Shaping a nanobody against a Rhizobium RelE/ParE family toxin

The starting design is a nanobody with no settled place on its target, a type II toxin-antitoxin system RelE/ParE family toxin from an unclassified Rhizobium. Every structure and outcome here is computed rather than measured, with each effect resting on a model's rating of the predicted interface.

Target: MAELVFTNRAKRDLRRMWQTIARHNNTAADGLYQRMMAKLQRASAYPFIGPARPEIAERARVIVEGNYIAIYEPTNTGILVVGIVDGRRDPETW

Starting design: QVQLQESGGGLVQAGGSLRLSCAASGSDFSDAQMGWYRQAPGKQREFVAISSPDAIQYAGSVKGRFTISRDNAKNTVYLQMNSLEPEDTAVYYCNVATIDDPYWGQGTQVTVSA

Folding the sequences together gives this model.
């Protein structure tokens, strides 16, 4: 069973990502959201497809879509998404 | 075109050993998650072992008896199965997964007799 779970921070990040793109193009914002979700759902079934990023956190792995980076960790039943950040921003602010 | 070729299954007595191989072709999978799953009759497919560039994991039921390894130059993943038990009887599936696509082998039968 593959579970995709988001922290409260990650839910807010996902909404902010959509809103940022939607200011200019709602269709593009929806497309980005759908592609990110598809990648995260794949990672929930195959938790080690995202490269490890231990400099972010011990169990952190990442998935990239466009300019955005989803930060997740594997769990016993899938993944937990802990944040979604604009990869063009300073990594120290993530 | 990606193709997976599994080999090494068969019939073996309890306590015996088998080595499964899965050769992938059609792409470079050195960064992929590669692994083995199995499905016994009437049961759900279950995780056995996976290898990624930075992690190896085993199902608790096979830890200590099974060893996964990979040869990136050959795009091949192996499963060494020692101390086989009748409960290991299943069809074993090779899996190669990237962020874009998962690929599955056709399966190879492993039968462990008492």
């Amino acid at each position: 069973m593959a579970e995709l779970v988001f922290t409260n921070r990650a839910k807010r990040d996902l909404r902010r990502m959509w809103q940022t793109i939607a200011r200019h193009n709602n269709t593009a914002a929806d497309g980005l959201y759908q592609r990110m979700m598809a990648k995260l759902q794949r990672a929930s079934a195959y938790p080690f497809i995202g490269p490890a990023r231990p400099e972010i956190a011990e169990r952190a792995r990442v998935i990239v879509e466009g300019n955005y980076i989803a930060i997740y960790e594997p769990t016993n039943t899938g993944i937990l998404v802990v944040g979604i950040v604009d990869g063009r921003r300073d990594p120290e602010t993530w | 075109q990606v193709q997976l070729q599994e080999s090494g299954g068969g019939l073996v007595q309890a306590g015996g050993s088998l080595r499964l191989s899965c050769a992938a072709s059609g792409s470079d999978f050195s960064d992929a998650q590669m692994g083995w799953y199995r499905q016994a009759p009437g049961k759900q497919r279950e995780f056995v072992a996976i290898s990624s560039p930075d992690a190896i994991q085993y199902a608790g039921s096979v830890k200590g008896r099974f060893t996964i390894s990979r040869d990136n130059a050959k795009n091949t993943v192996y499963l060494q199965m020692n101390s086989l038990e009748p409960e290991d009887t299943a069809v074993y599936y090779c899996n190669v997964a990237t962020i874009d696509d998962p690929y599955w082998g056709q399966g190879t039968q492993v039968t462990v007799s008492a």

Numbering is sequential along each chain, not by an antibody scheme. Each round alters the working design, the best so far. Substitutions are always in the nanobody, whose binding loops are CDR1, CDR2 and CDR3.

Q: What comes of changing CDR3's threonine 98, which has no defined contact, to arginine?

A: The variant is expected to be a weaker binder. It remains unplaced, so no contact explains the drop.

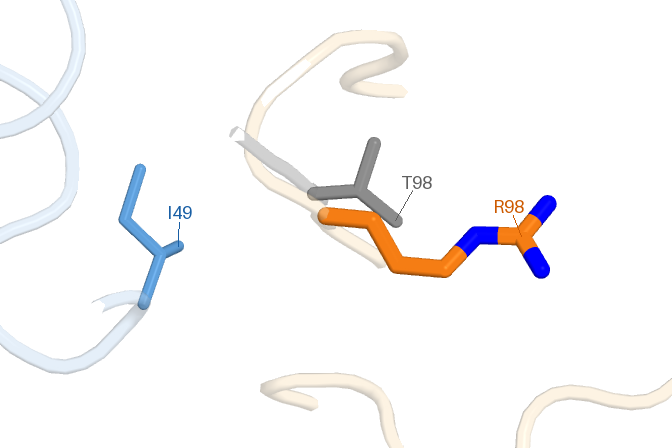
Threonine 98 to arginine near target Ile49, with the old side chain gray, the new one orange and target residues blue. Throughout, dashed lines are the polar contacts of just the one model drawn; some don't hold up in repeat predictions, and the text doesn't count them.

Q: Two CDR3 residues without known partners change together, threonine 98 to aspartate and isoleucine 99 to threonine. What follows?

A: Binding is less likely, by the model. The loop is more polar, but the nanobody still finds no reliable position, and neither substitution can be blamed alone.

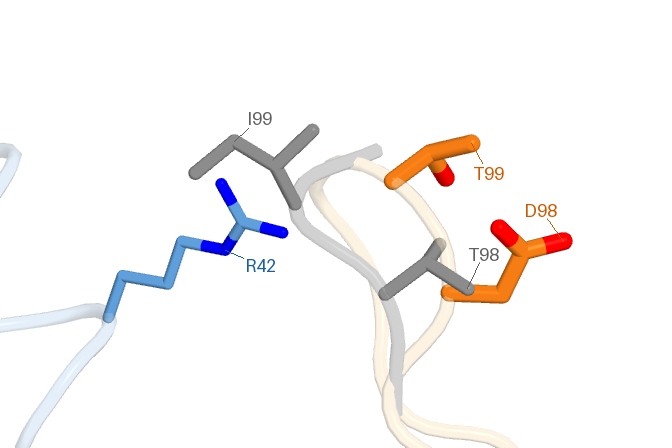
Threonine 98 to aspartate and isoleucine 99 to threonine near target Arg42, with the old binder laid onto the new pose.

Q: Serine 52 in CDR2 has no established contact either. How does serine 52 to threonine fare?

A: A weaker binder is expected. Threonine adds a methyl group, but with placement still uncertain, the cause is unclear.

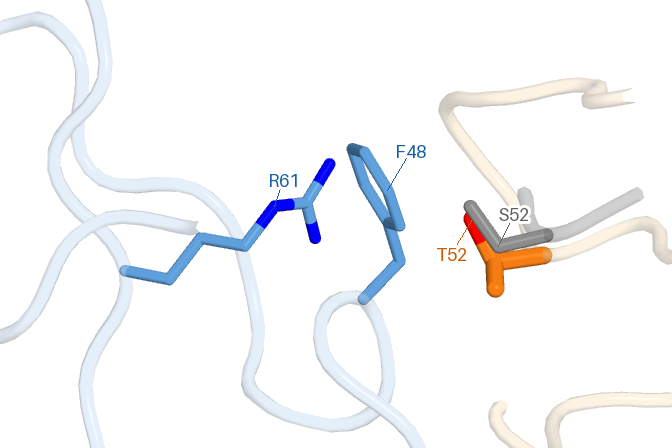
Serine 52 to threonine, with target Phe48 and Arg61.

Q: What about glutamine 33 to leucine in CDR1 with aspartate 100 to asparagine in CDR3, both at sites lacking defined contacts?

A: By the model, this pair is less likely to bind. Losing a polar group and a negative charge yields no dependable pose to interpret.

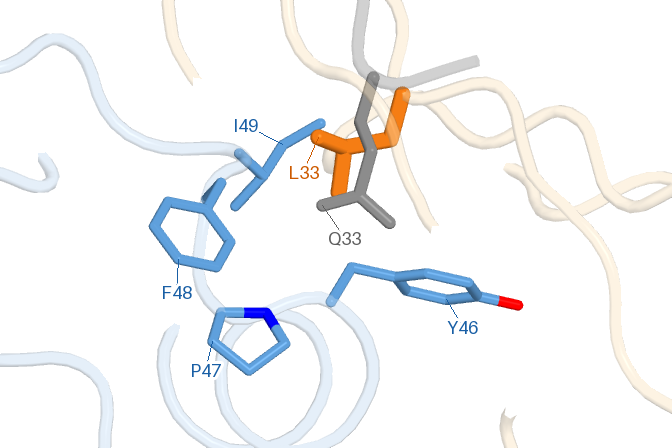
Glutamine 33 to leucine, with target Tyr46, Pro47, Phe48 and Ile49.

Q: This round takes isoleucine 50 to phenylalanine in CDR2 and isoleucine 99 to leucine in CDR3. Neither isoleucine has a known partner. What happens?

A: The result is expected to bind more weakly. Both sites stay hydrophobic, and the unresolved pose offers no explanation.

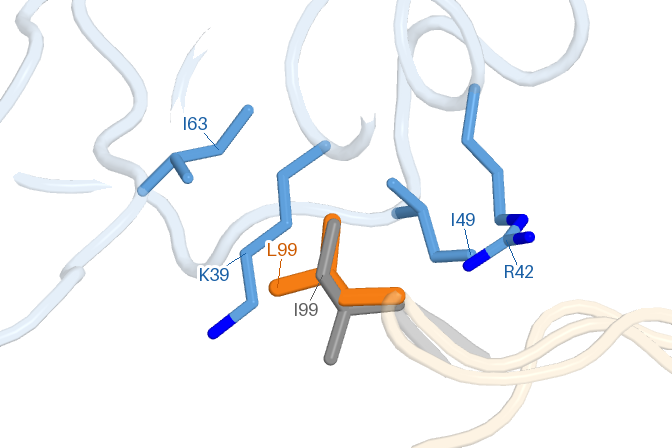
Isoleucine 99 to leucine, with target Lys39, Arg42, Ile49 and Ile63.

Q: What follows from aspartate 54 to glutamate in CDR2 plus threonine 98 to leucine, again with no prior contacts to go on?

A: The model makes binding less likely. The nanobody stays unplaced, and the effects of the longer acid and the greasier CDR3 cannot be separated.

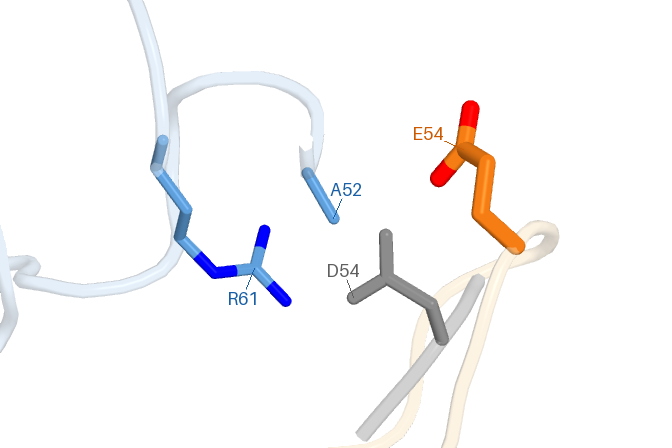
Aspartate 54 to glutamate, with target Ala52 and Arg61.

Q: In CDR3, isoleucine 99 to phenylalanine comes with proline 102 to glutamate. Neither old residue has a defined contact. How does the pair fare?

A: It is expected to be a far stronger binder and becomes the working design. A clear pose appears. Phe99 nestles against the target's Lys39, Ile49, Gly50 and Ile63, and its backbone hydrogen-bonds to target Arg42. Glu102 lies against target Tyr46 and hydrogen-bonds to it. The ring plausibly fills a hydrophobic patch, while replacing proline may free the loop, but the credit belongs to the pair.

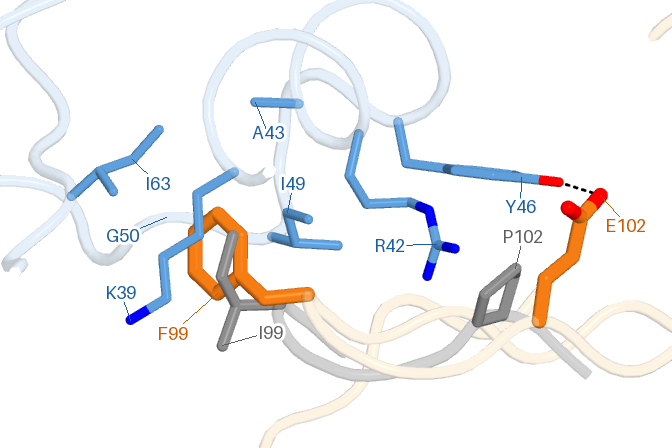
Isoleucine 99 to phenylalanine and proline 102 to glutamate, with target Lys39, Arg42, Tyr46, Ile49, Gly50 and Ile63.

Q: Ala97 in CDR3 rests against target Tyr46. What does alanine 97 to asparagine do?

A: Binding becomes far less likely, by the model, and the pose turns uncertain. A larger, polar side chain probably fits poorly where a methyl group meets the ring.

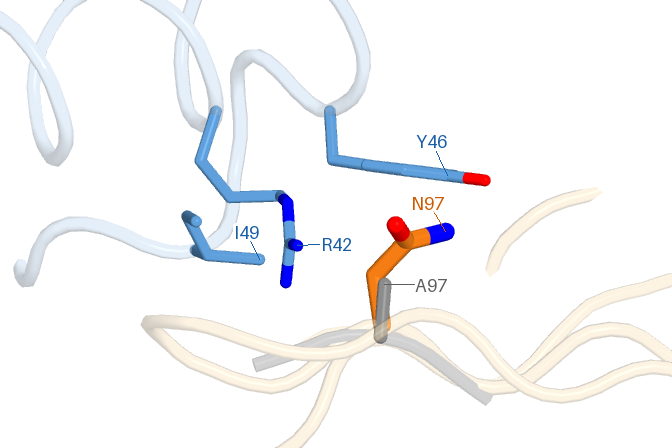
Alanine 97 to asparagine, laid onto the earlier pose, with target Arg42, Tyr46 and Ile49.

Q: The nanobody's Ser52 now touches target Phe48. What is the effect of serine 52 to tyrosine?

A: A stronger binder is expected, and Tyr52 joins the working design. It contacts the target's Tyr46, Phe48 and Ile49, so its broad ring likely covers more of this hydrophobic loop. Nearby, the nanobody's Ile50 shifts from target Phe48 to Tyr46, Phe99 gains packing against target Arg42, and Gln33 loses a hydrogen bond to the target's Phe48 backbone.

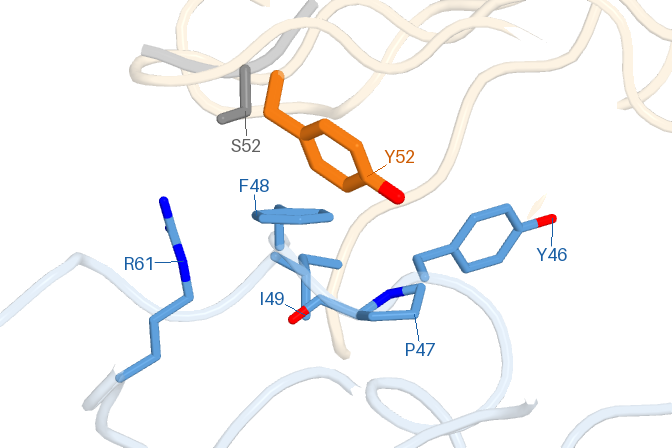
Serine 52 to tyrosine, with target Tyr46, Pro47, Phe48, Ile49 and Arg61.

Q: Ala97 touches target Tyr46, and Thr98 hydrogen-bonds through its backbone to target Arg42. What of alanine 97 to methionine with threonine 98 to tryptophan?

A: This variant is expected to be a much weaker binder. Both contacts survive, but others rearrange. The nanobody's Gln33 moves from target Tyr46 to Ile49, and its Tyr37 gains a hydrogen bond to Tyr46. Its Asp54 loses a hydrogen bond to the target's Ala52 backbone, and Gln57 leaves target Phe48. The combined bulk may push CDR2 out of position.

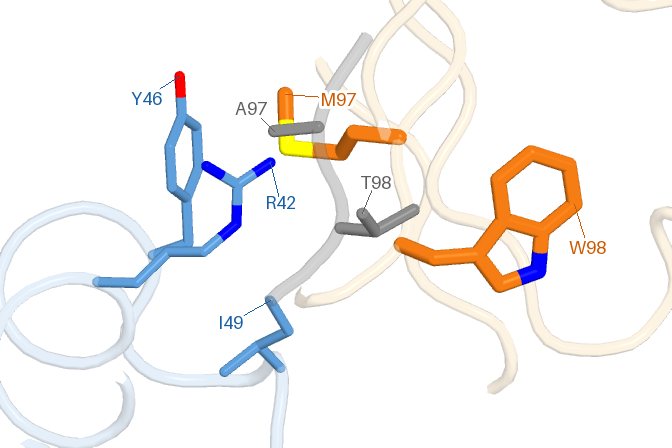
Alanine 97 to methionine and threonine 98 to tryptophan, with target Arg42, Tyr46 and Ile49.

Q: Phe99 sits among the target's Lys39, Arg42, Ile49, Gly50 and Ile63, while Glu102 hydrogen-bonds to target Tyr46. How do phenylalanine 99 to tyrosine and glutamate 102 to phenylalanine fare together?

A: By the model, they make binding far less likely, and no reliable pose remains. The added hydroxyl may not suit the hydrophobic patch, and phenylalanine cannot make glutamate's hydrogen bond. Either could be responsible.

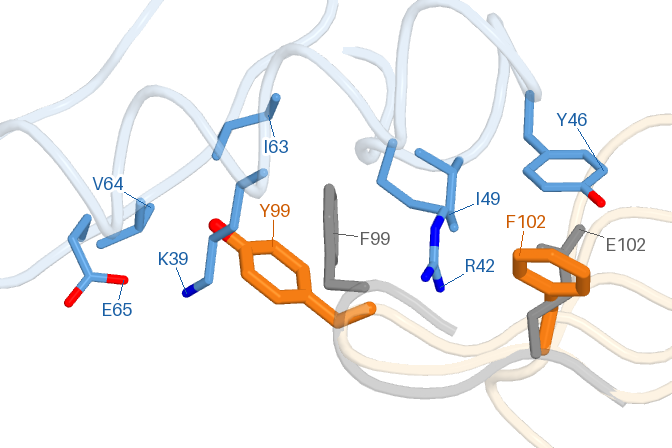
Phenylalanine 99 to tyrosine and glutamate 102 to phenylalanine, laid onto the earlier pose, with target Lys39, Arg42, Tyr46, Ile49 and Ile63.

Q: Asn95 in CDR3 lies against target Tyr46 and hydrogen-bonds to it. What happens with asparagine 95 to arginine?

A: A far weaker binder is expected. The model can no longer place the nanobody, perhaps because arginine's bulky tip crowds the residues around that tyrosine.

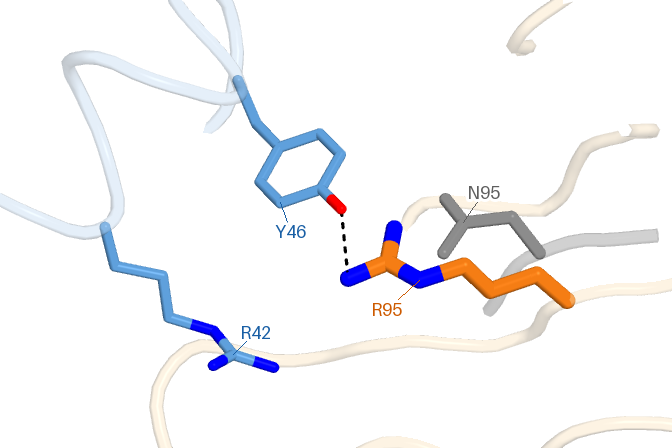
Asparagine 95 to arginine, with target Arg42 and Tyr46.

Q: Gln33 in CDR1 also presses against target Tyr46. What does glutamine 33 to alanine bring?

A: The variant is more likely to bind, by the model, and Ala33 enters the working design. Alanine only grazes Tyr46, and Phe99 loses its packing against target Arg42, so the contacts do not explain the gain. Trimming a flexible polar side chain may relieve crowding.

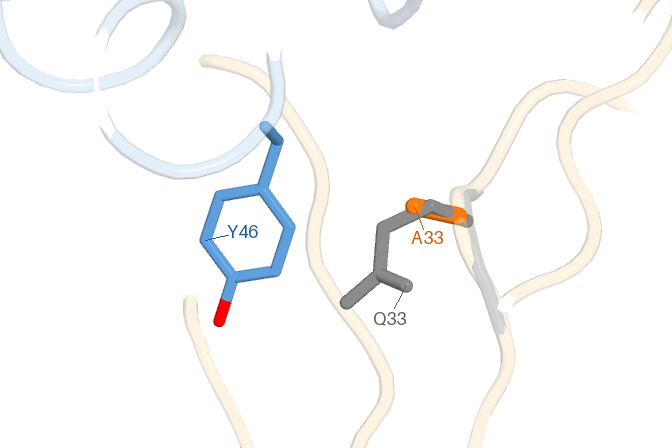
Glutamine 33 to alanine, with target Tyr46.

Q: Ile50 in CDR2 leans on target Tyr46. What is the result of isoleucine 50 to valine?

A: Expected binding is about the same, and the working design keeps isoleucine. The shorter valine makes no lasting target contact, but Ala33 now meets Tyr46 more fully, which may compensate.

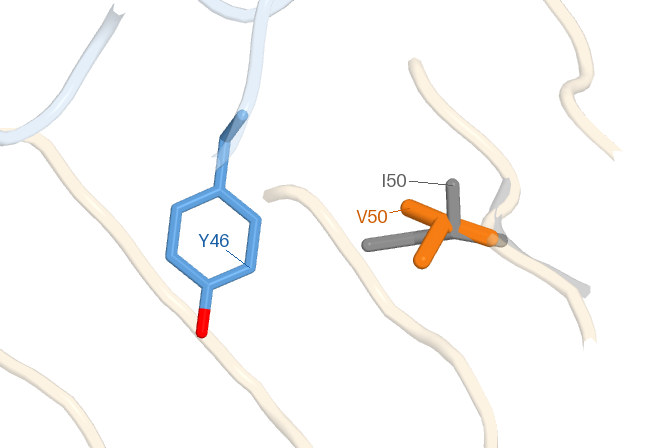
Isoleucine 50 to valine, with target Tyr46.

Q: In CDR2, Tyr52 spans the target's Tyr46, Phe48 and Ile49, and Gln57 touches Phe48. What follows from tyrosine 52 to serine with glutamine 57 to serine?

A: The pair is expected to bind more weakly. Ser52 reaches only Phe48 and Ser57 just brushes it, although Phe99 regains packing against target Arg42. Thinner coverage of the loop is the likely cause, consistent with the earlier comparison of serine and tyrosine at 52.

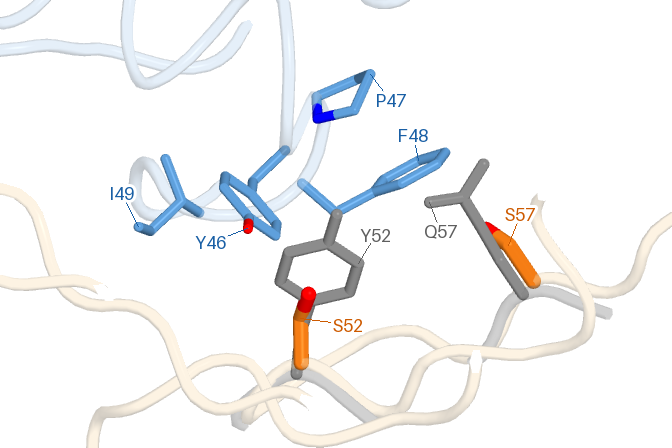
Tyrosine 52 to serine and glutamine 57 to serine, with target Tyr46, Pro47, Phe48 and Ile49.

Q: Asn95 hydrogen-bonds to target Tyr46, and Phe99 occupies the patch around target Ile49 and Ile63. How about asparagine 95 to lysine with phenylalanine 99 to leucine?

A: The model rates binding as less likely. Lys95 keeps both the bond and the packing with Tyr46, so a positive charge there need not destroy the pose. Leu99 retains the target's Lys39, Ile49 and Ile63 but loses Gly50 and the backbone bond to Arg42. Asp54 also loses its bond to target Ala52, and Glu102 its packing against Tyr46. Leucine may underfill the patch, though lysine could share the blame.

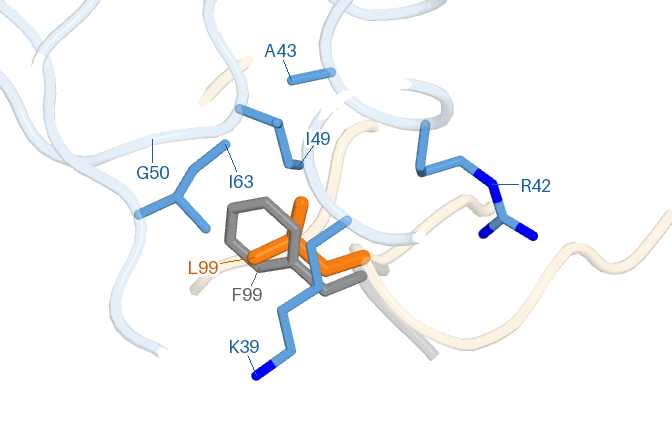
Phenylalanine 99 to leucine, with target Lys39, Arg42, Ile49, Gly50 and Ile63.

Q: With Tyr52 lying across the target's Tyr46, Phe48 and Ile49, what does tyrosine 52 to isoleucine do?

A: It is expected to give a far weaker binder, and the pose is lost. Hydrophobicity alone seems insufficient, and a branched side chain may clash where a flat ring or small serine fits.

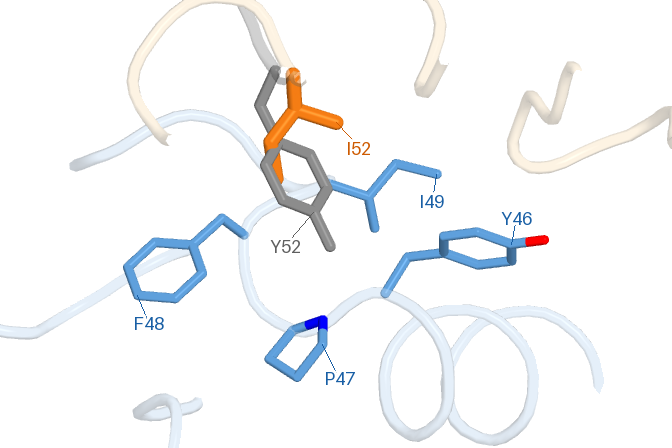
Tyrosine 52 to isoleucine, with target Tyr46, Pro47, Phe48 and Ile49.

Q: Starting from those same three contacts, how does tyrosine 52 to arginine fare?

A: Binding is much less likely, by the model, with no dependable placement. Arginine has the reach, but its charge probably suits this hydrophobic loop poorly.

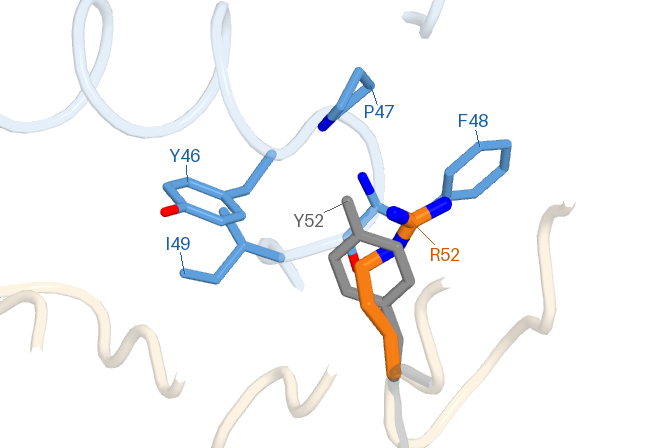
Tyrosine 52 to arginine, laid onto the earlier pose, with target Tyr46, Pro47, Phe48 and Ile49.

Q: Asp101 in CDR3 hydrogen-bonds through its backbone to target Arg42. What comes of aspartate 101 to glutamate?

A: Predicted binding is essentially unchanged, and aspartate stays. Glu101 makes the same bond, which presumably depends little on side-chain length.

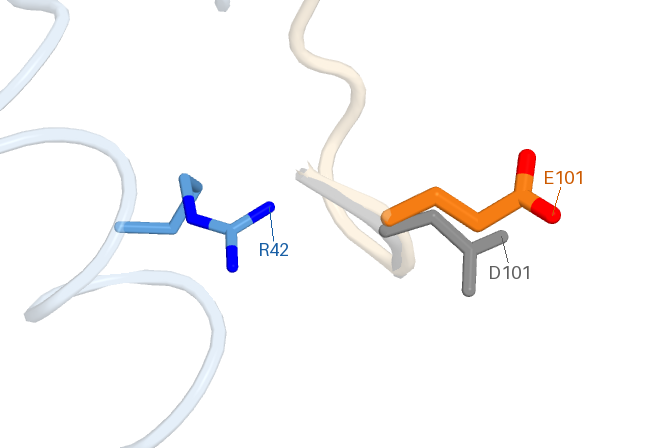
Aspartate 101 to glutamate, with target Arg42.

The best design overall carries glutamine 33 to alanine, serine 52 to tyrosine, isoleucine 99 to phenylalanine and proline 102 to glutamate. It has a confidently predicted interface and is expected to be a far stronger binder than the start.

Final design: QVQLQESGGGLVQAGGSLRLSCAASGSDFSDAAMGWYRQAPGKQREFVAISYPDAIQYAGSVKGRFTISRDNAKNTVYLQMNSLEPEDTAVYYCNVATFDDEYWGQGTQVTVSA

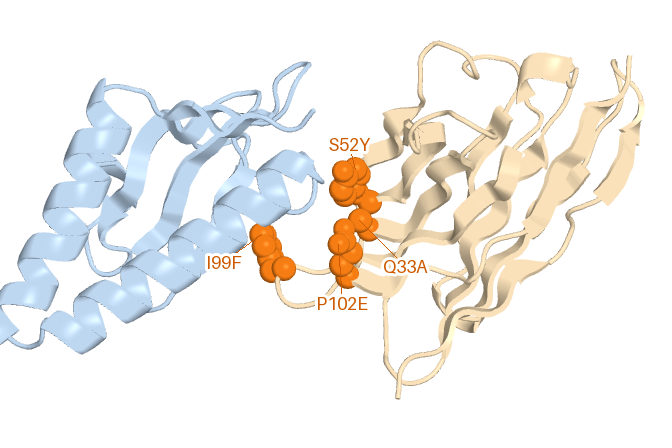
The whole final complex, with the target pale blue, the binder pale orange and side chains that differ from the start as orange spheres.

The predictions favor a binder that covers the target loop from Tyr46 to Ala52 and the neighboring Lys39, Arg42 and Ile63. They favor two aromatic anchors on the nanobody: Phe99 in the patch between the helix at Lys39 and the strand at Ile63, and Tyr52 across Tyr46, Phe48 and Ile49. Around target Tyr46, they favor the hydrogen-bonding Asn95 and Glu102, small alanines at 33 and 97, and isoleucine or valine at 50.

The backbone of nanobody residues 98, 99 and 101 holds target Arg42, and either acid serves at 101. In CDR2, Ala55 and Gln57 flank target Phe48, while Asp54 hydrogen-bonds to the target's Ala52 backbone and forms a salt bridge with its Arg61, though none of these three is tested alone.

The predictions argue against isoleucine or arginine at 52, arginine at 95, asparagine at 97, and added bulk at 97 and 98 together. Replacing Phe99 also fares poorly, although it is only tried alongside other substitutions.